Fitting a minibinder to a glutaredoxin domain-containing protein

This site poses a problem of mixed chemistry. Along a stretch of helices and loops, nonpolar side chains lie among acidic groups, a histidine and asparagines. A binder has to cover the greasy parts while leaving the polar groups in contact with water or a suitable partner.

The target is a glutaredoxin domain-containing protein from Saprolegniaceae, possibly just one domain of it: MKKCIVLVSNQSFSAENKSNTSSLNALLDAKKIKRVEVDGSAEDMVDRRNTLFGISGVRGSYPQVFLVDEGETTPRFIGLFDAIQHMNEMNDLPTDIIEQNNILTFDAVFAGTSPRLDPP

The starting design is an 88-residue minibinder: SPMSAEDRKILRKLLRQLQYLARERQRNGSSPENDEQFRNTAKIIARWIRKNNSREGARALRRALSQAGFDFDFEDLDFDDFDDDDDQ

This is the structural model for those sequences.
């Protein structure tokens, strides 16, 4: 299964970063996506944070979303919240339009990601 | 005839796809894959505008193309004179 990693900053002073992180978490929870959070403001996460910044090429913007494909160890940068929200909005297009034009959708990109199962 | 609520919703999402591809081009630079996806998405939108005879859609497409700043031949979009001067 794919693994989802979310780079956040719990000590960010940016209202935009905080709002986007909250919105991303609500979206991922609604989709039942299991994920690992990496707090880029935590001192013990500096090496992980810097590796993720190197992969995305983005510094100072949060949240950042990554996937680790099955059998791989290196995360792949998926996007910031605006990209994730956009992919989710594309789910509702007619399937023939999506397939004929190779439109990225949330369901396709996150297919096979570990589900977060709630108890009954 | 006016566009259905469902067709208007699809048009809006396709216009958002164009805007997304334009922002990706600004972020990452031009690529053959991105430029092709942009052109194909614009062609889909133009076909929907023509099918629905939508002046609103034609104006929205023209605005999105102008804002994106893509330098490509819009004659490939093959949409007729839906863009008559009715914004007066």

All structures and binding outcomes here come from a predictive model, and none from a laboratory measurement.

At the start, the binder's first helix runs past the target's D82, A83, H86, E89, M90, D92, L93 and P94, while its second helix meets the target's I97, N101 and N102. Each trial makes one mutation in the binder and compares the result with the reference, the best design up to that point.

Is L14I good or bad for predicted binding? Bad. The binder's L14, in the first helix, rests against L93 in a target loop. Isoleucine keeps that contact and also reaches the target's I97, so lost contacts do not explain the result. It branches closer to the backbone than leucine does, and may sit less comfortably in this part of the helix. The starting design remains the reference.

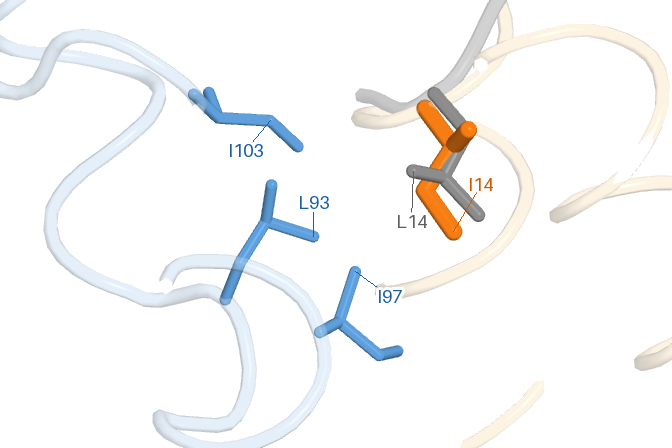
L14I beside the target's L93, I97 and I103, with the old side chain in gray, the new one in orange and target residues in blue. In every panel, a dashed line is a polar contact in that particular model; the description keeps to bonds found in a majority of the models.

Relative to the reference, is the Q17H variant predicted to be a tighter or a looser binder? Tighter. Q17, in the binder's first helix, forms a hydrogen bond with the target's H86. Histidine preserves that bond and also lies against the target's H86, M90 and I103. A flat ring with polar nitrogens seems well suited to a spot where a hydrogen-bond partner borders nonpolar surface. Q17H is carried forward.

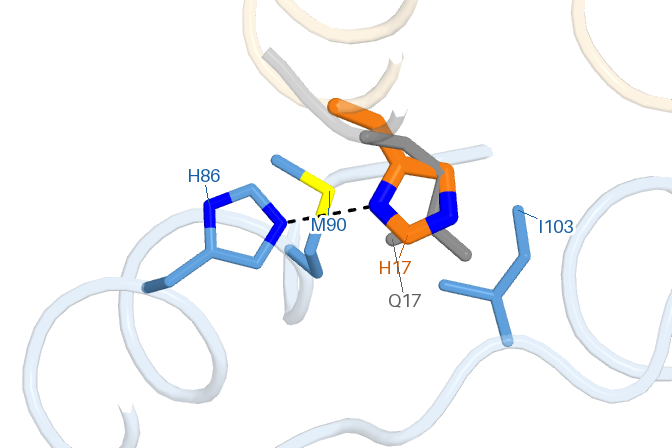
Q17H with the target's H86, M90 and I103.

What is the computed impact of Y20F on binding strength? Binding strength is essentially unaffected. The binder's Y20, a turn further along the first helix, leans on the target's A83 and H86, and phenylalanine does the same. The two differ only by a hydroxyl group, which apparently contributes little here. The reference keeps Y20.

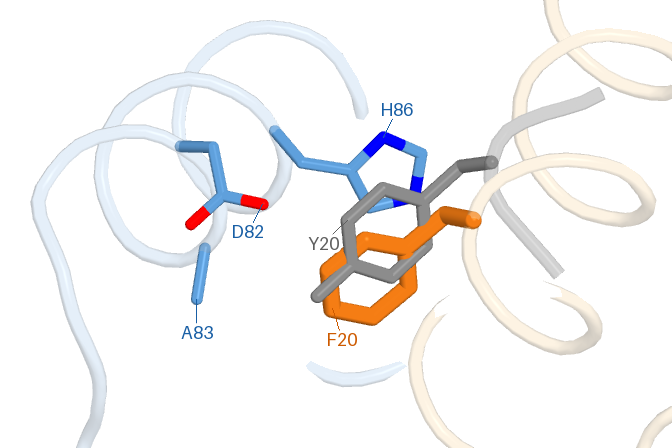
Y20F with the target's D82, A83 and H86.

True or false: compared with the reference, does L14A change predicted binding very little? False; binding is expected to deteriorate. Alanine only grazes the target's L93, where leucine makes solid contact. Elsewhere, the binder's T41 gains hydrogen bonds to the target's N101, but the variant still falls behind. Alanine is a good helix former, so the likelier cost is the loss of nonpolar bulk at the interface. L14 stays.

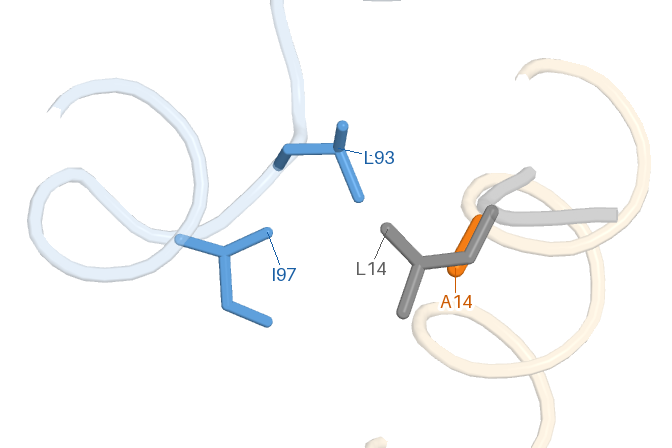
L14A with the target's L93 and I97.

Can you say whether, after R27K, the binder is modelled to attach better than before? No, about as before. R27, toward the end of the binder's first helix, forms a salt bridge with the target's D82 in the starting design but hardly reaches it in the current reference. Lysine makes that bridge with no clear benefit, perhaps because water competes well for both charges at the edge of the site. R27 is retained.

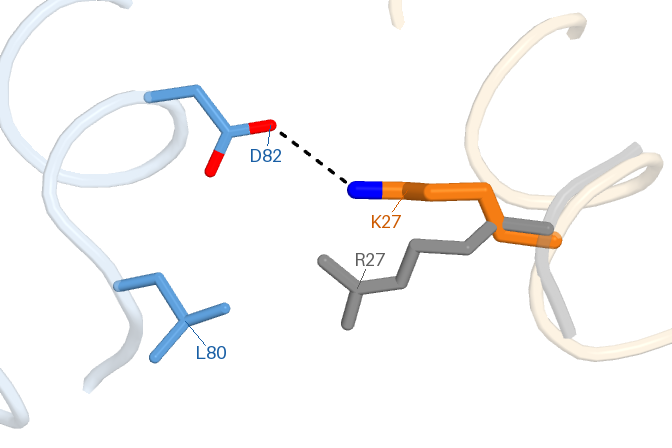
R27K with the target's L80 and D82.

Does the model find E24S good or bad for binding? Neither good nor bad. The binder's E24, in the first helix, places a negative charge near the target's equally negative D82. Serine removes that pairing and has no lasting contact with the target. Any repulsion therefore seems mild, possibly because the solvent screens it. The reference is unchanged.

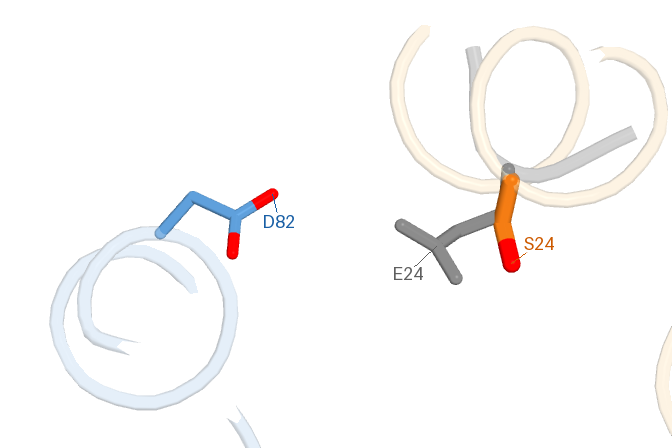
E24S with the target's D82.

Is the G57A variant expected to bind the target more tightly or more loosely than the reference? Neither; its predicted affinity is about the same. Position 57 lies in the binder's third helix, where neither glycine nor alanine makes a consistent contact with the target. Alanine generally stabilizes a helix relative to glycine, but no such benefit shows up in the modelled binding. G57 stays.

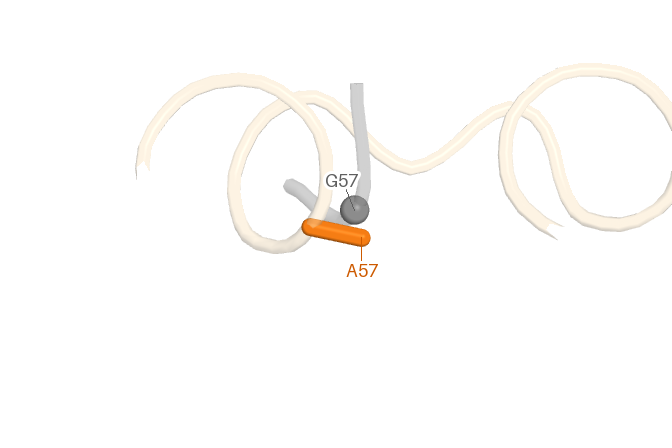
G57A, with no target residue close enough to be drawn.

How does R16G affect the predicted strength of binding? It leaves it much the same. R16, in the binder's first helix, has a salt bridge to the target's E89 in the starting design, but only brushes H86 and E89 in the reference. Glycine is left with a faint touch on H86. Since the whole side chain can go, it probably carries little of the interface. The mutation is not adopted.

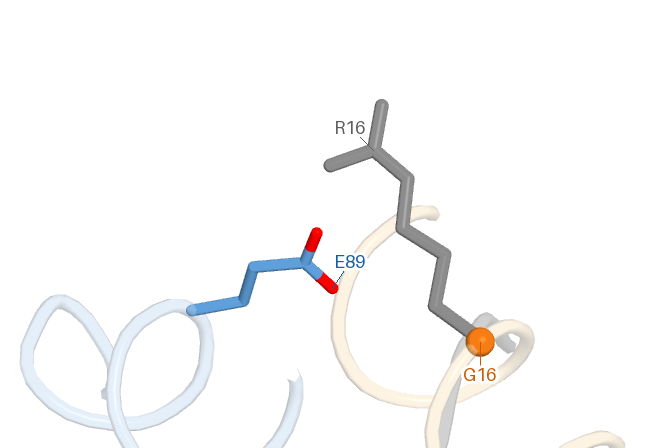
R16G with the target's E89.

Is it true or false that W48Y makes very little difference to computed binding? False; computed binding improves. Position 48 is in the binder's second helix, and both tryptophan and tyrosine make only glancing contact with the target's I97 in this comparison. The contacts do not account for the gain, though the smaller, more polar ring might help the helix settle. W48Y joins Q17H in the reference.

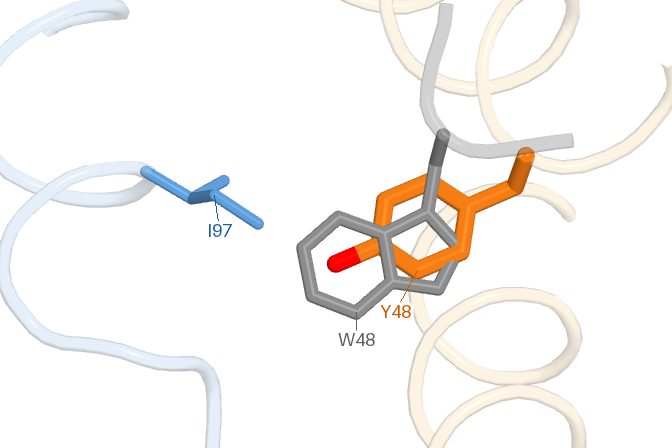
W48Y with the target's I97.

After R16K, is the binder predicted to attach to the target better than before? No, about as well as before. Lysine forms a salt bridge with the target's E89, whereas the reference's arginine has only slight contact with H86 and E89. Arginine, glycine and lysine have each performed about alike at position 16, suggesting that this charge pair is optional. The reference keeps R16.

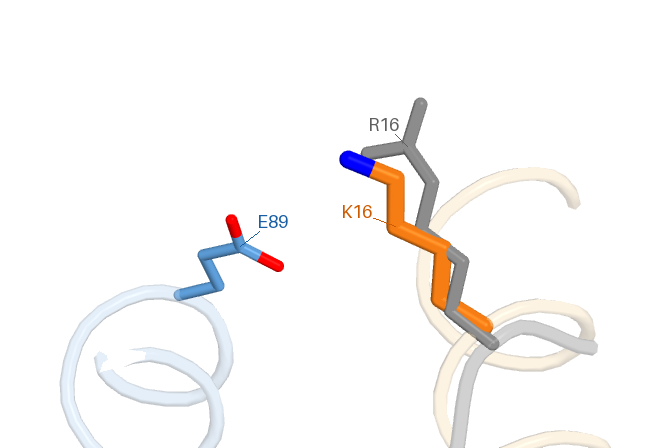
R16K with the target's E89.

Good or bad for modelled binding: K13L? Good. In the reference, K13 of the binder's first helix forms a hydrogen bond to the backbone of the target's E89 and a salt bridge with D92, and lies against D92 and L93. Leucine gives up both polar interactions, keeps the packing on D92 and L93, and adds the target's M90. Covering this largely nonpolar patch appears to be worth more than pairing the charges. K13L is carried forward with Q17H and W48Y.

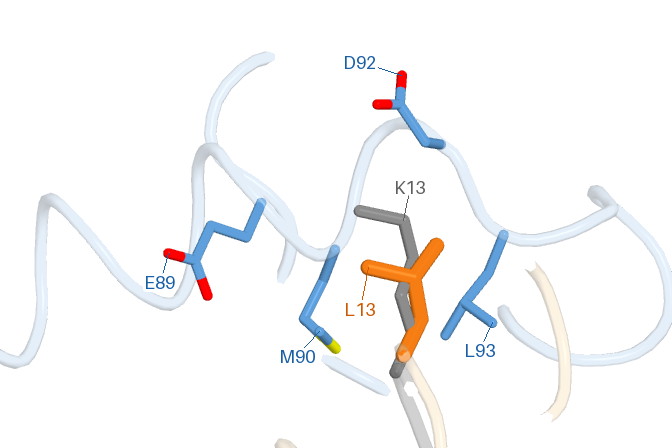
K13L with the target's E89, M90, D92 and L93.

Compared with the reference, does the model make the H17S variant a tighter or a looser binder? Much looser. Serine still forms a hydrogen bond with the target's H86 and touches H86 and M90, but it cannot reach I103. The binder's L13 also loses its contact with the target's M90, while the binder's Y20 picks up one with D82. The hydrogen bond alone is apparently not enough, and the histidine ring probably matters for the space it fills. H17 stays.

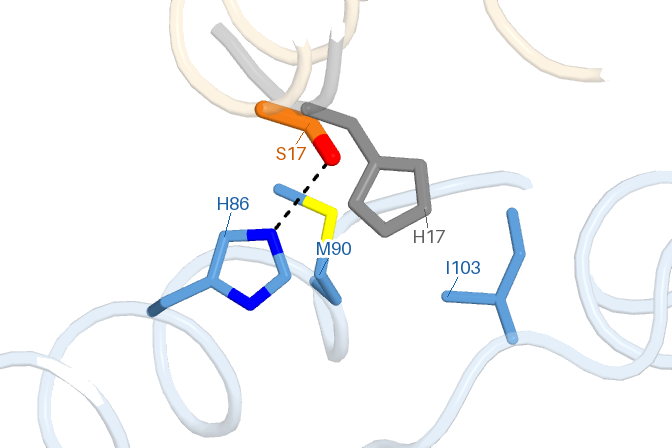
H17S with the target's H86, M90 and I103.

What impact is L14Y predicted to have on binding strength? Binding strength decreases sharply. Tyrosine loses leucine's contact with the target's L93 and rests on I97 instead. The rigid ring, with its polar tip, seems unable to occupy the space that leucine fills beside L93. The reference keeps L14.

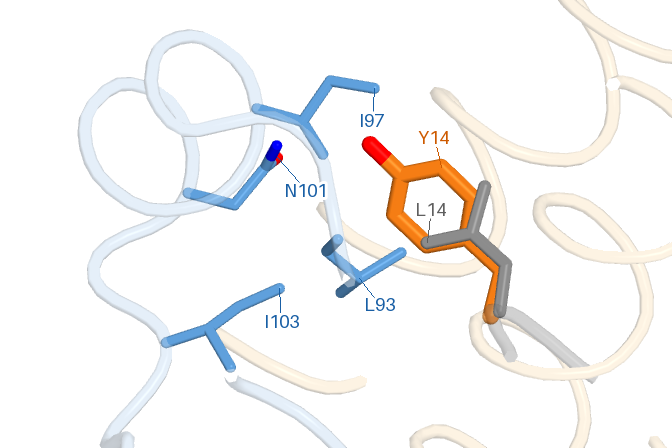
L14Y with the target's L93, I97, N101 and I103.

True or false: does H17W leave predicted binding nearly unchanged? False; it deteriorates greatly in the model. Tryptophan still lies against the target's H86 and M90, but loses the hydrogen bond to H86 and trades I103 for L104. The effects spread along the binder: R23 replaces R27 as the salt-bridge partner of the target's D82, E24 is no longer close to D82, and Q37 loses its hydrogen bond to the backbone of the target's N101. This pattern suggests that the double ring is too large and shifts the binder's seating. H17 is retained.

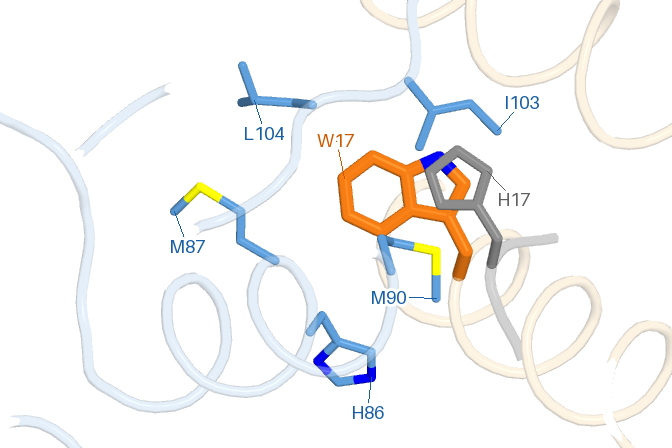
H17W with the target's H86, M87, M90, I103 and L104.

Would you expect the modelled binder to attach better after L13I? No, it is predicted to attach about as before. Isoleucine meets the same target residues as leucine, namely M90, D92 and L93. The swap that is costly at position 14 is tolerated here, so position 13 seems less particular about where a side chain branches. L13 stays.

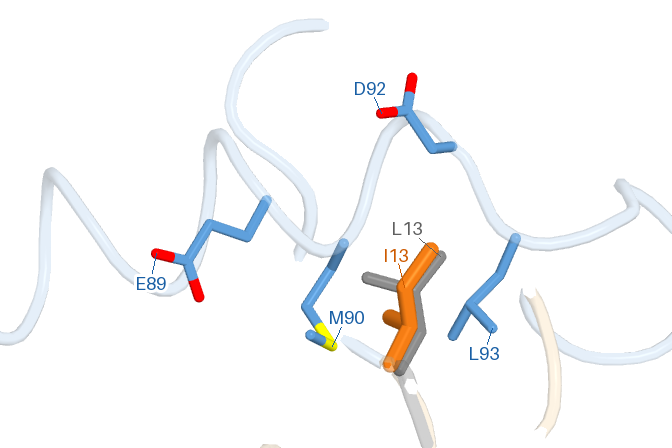
L13I with the target's E89, M90, D92 and L93.

Is L14M computed to be good or bad for binding? Neither. Methionine keeps leucine's contact with the target's L93 and extends to I97. Isoleucine reaches the same pair yet does worse, which points to shape as the difference. Like leucine, methionine is nonpolar, moderate in size and unbranched next to the backbone. With no clear gain, the reference keeps L14.

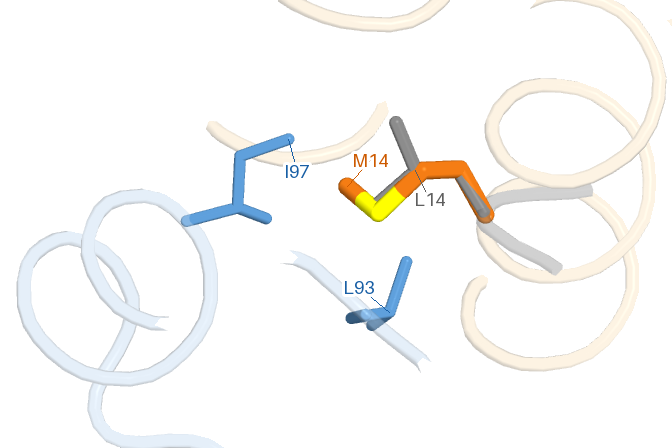
L14M with the target's L93 and I97.

Relative to the reference, is the L13W variant tighter or looser in predicted binding? Far looser. Tryptophan still touches the target's D92 and L93, but exchanges M90 for the acidic E89. Leucine and isoleucine both reach M90, while the lysine that leucine replaced in the reference does not. A side chain compact and nonpolar enough to settle against that methionine thus appears to be what counts. L13W is rejected.

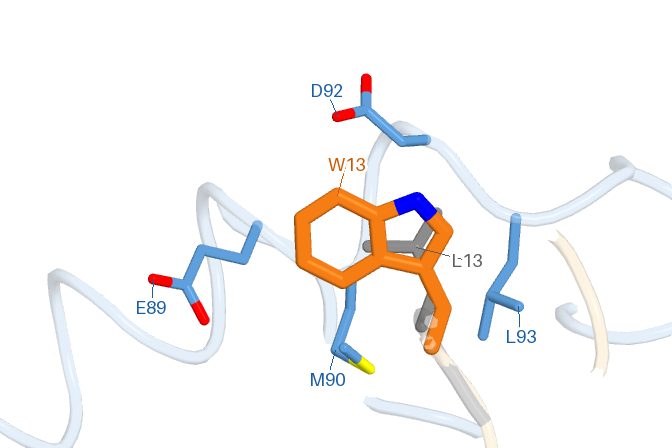
L13W with the target's E89, M90, D92 and L93.

The best design overall carries K13L, Q17H and W48Y. It is predicted to bind far better than the starting design, and its interface is modelled with confidence.

Its sequence is: SPMSAEDRKILRLLLRHLQYLARERQRNGSSPENDEQFRNTAKIIARYIRKNNSREGARALRRALSQAGFDFDFEDLDFDDFDDDDDQ

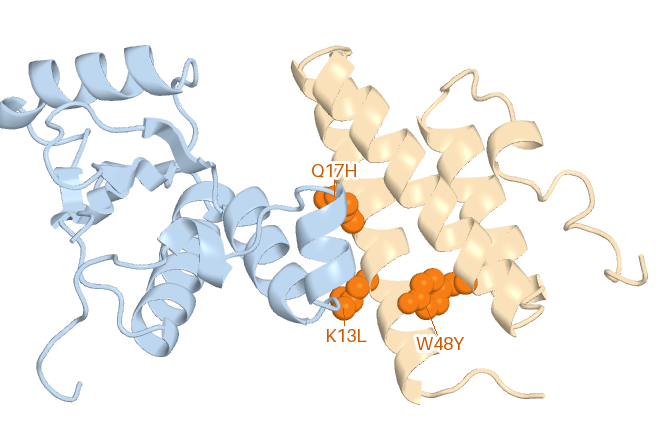
The whole final complex, with the target in pale blue, the binder in pale orange and the side chains that differ from the start as orange spheres.

For this target, the predictions favor an interface carried by binder positions 13, 14 and 17, fitted closely to the target's H86, M90, L93 and I103. Position 13 does best with leucine or isoleucine against M90 and L93. Position 14 prefers leucine or methionine against L93. Position 17 prefers histidine, which combines a hydrogen bond to H86 with packing on M90 and I103. Nearby, either tyrosine or phenylalanine serves at binder position 20, and tyrosine is favored over tryptophan at 48, for reasons the contacts leave open. The binder's K9, I10, Q37 and I44 also touch the target, but their importance is untested.

The predictions argue against large aromatic side chains at 13, 14 and 17, against small ones at 14 and 17, against isoleucine at 14, and against lysine at 13 or glutamine at 17. Adjusting the binder's charges at 16, 24 and 27 brings little computed change, so a snug fit on the target's nonpolar patch looks more rewarding than extra salt bridges around its rim.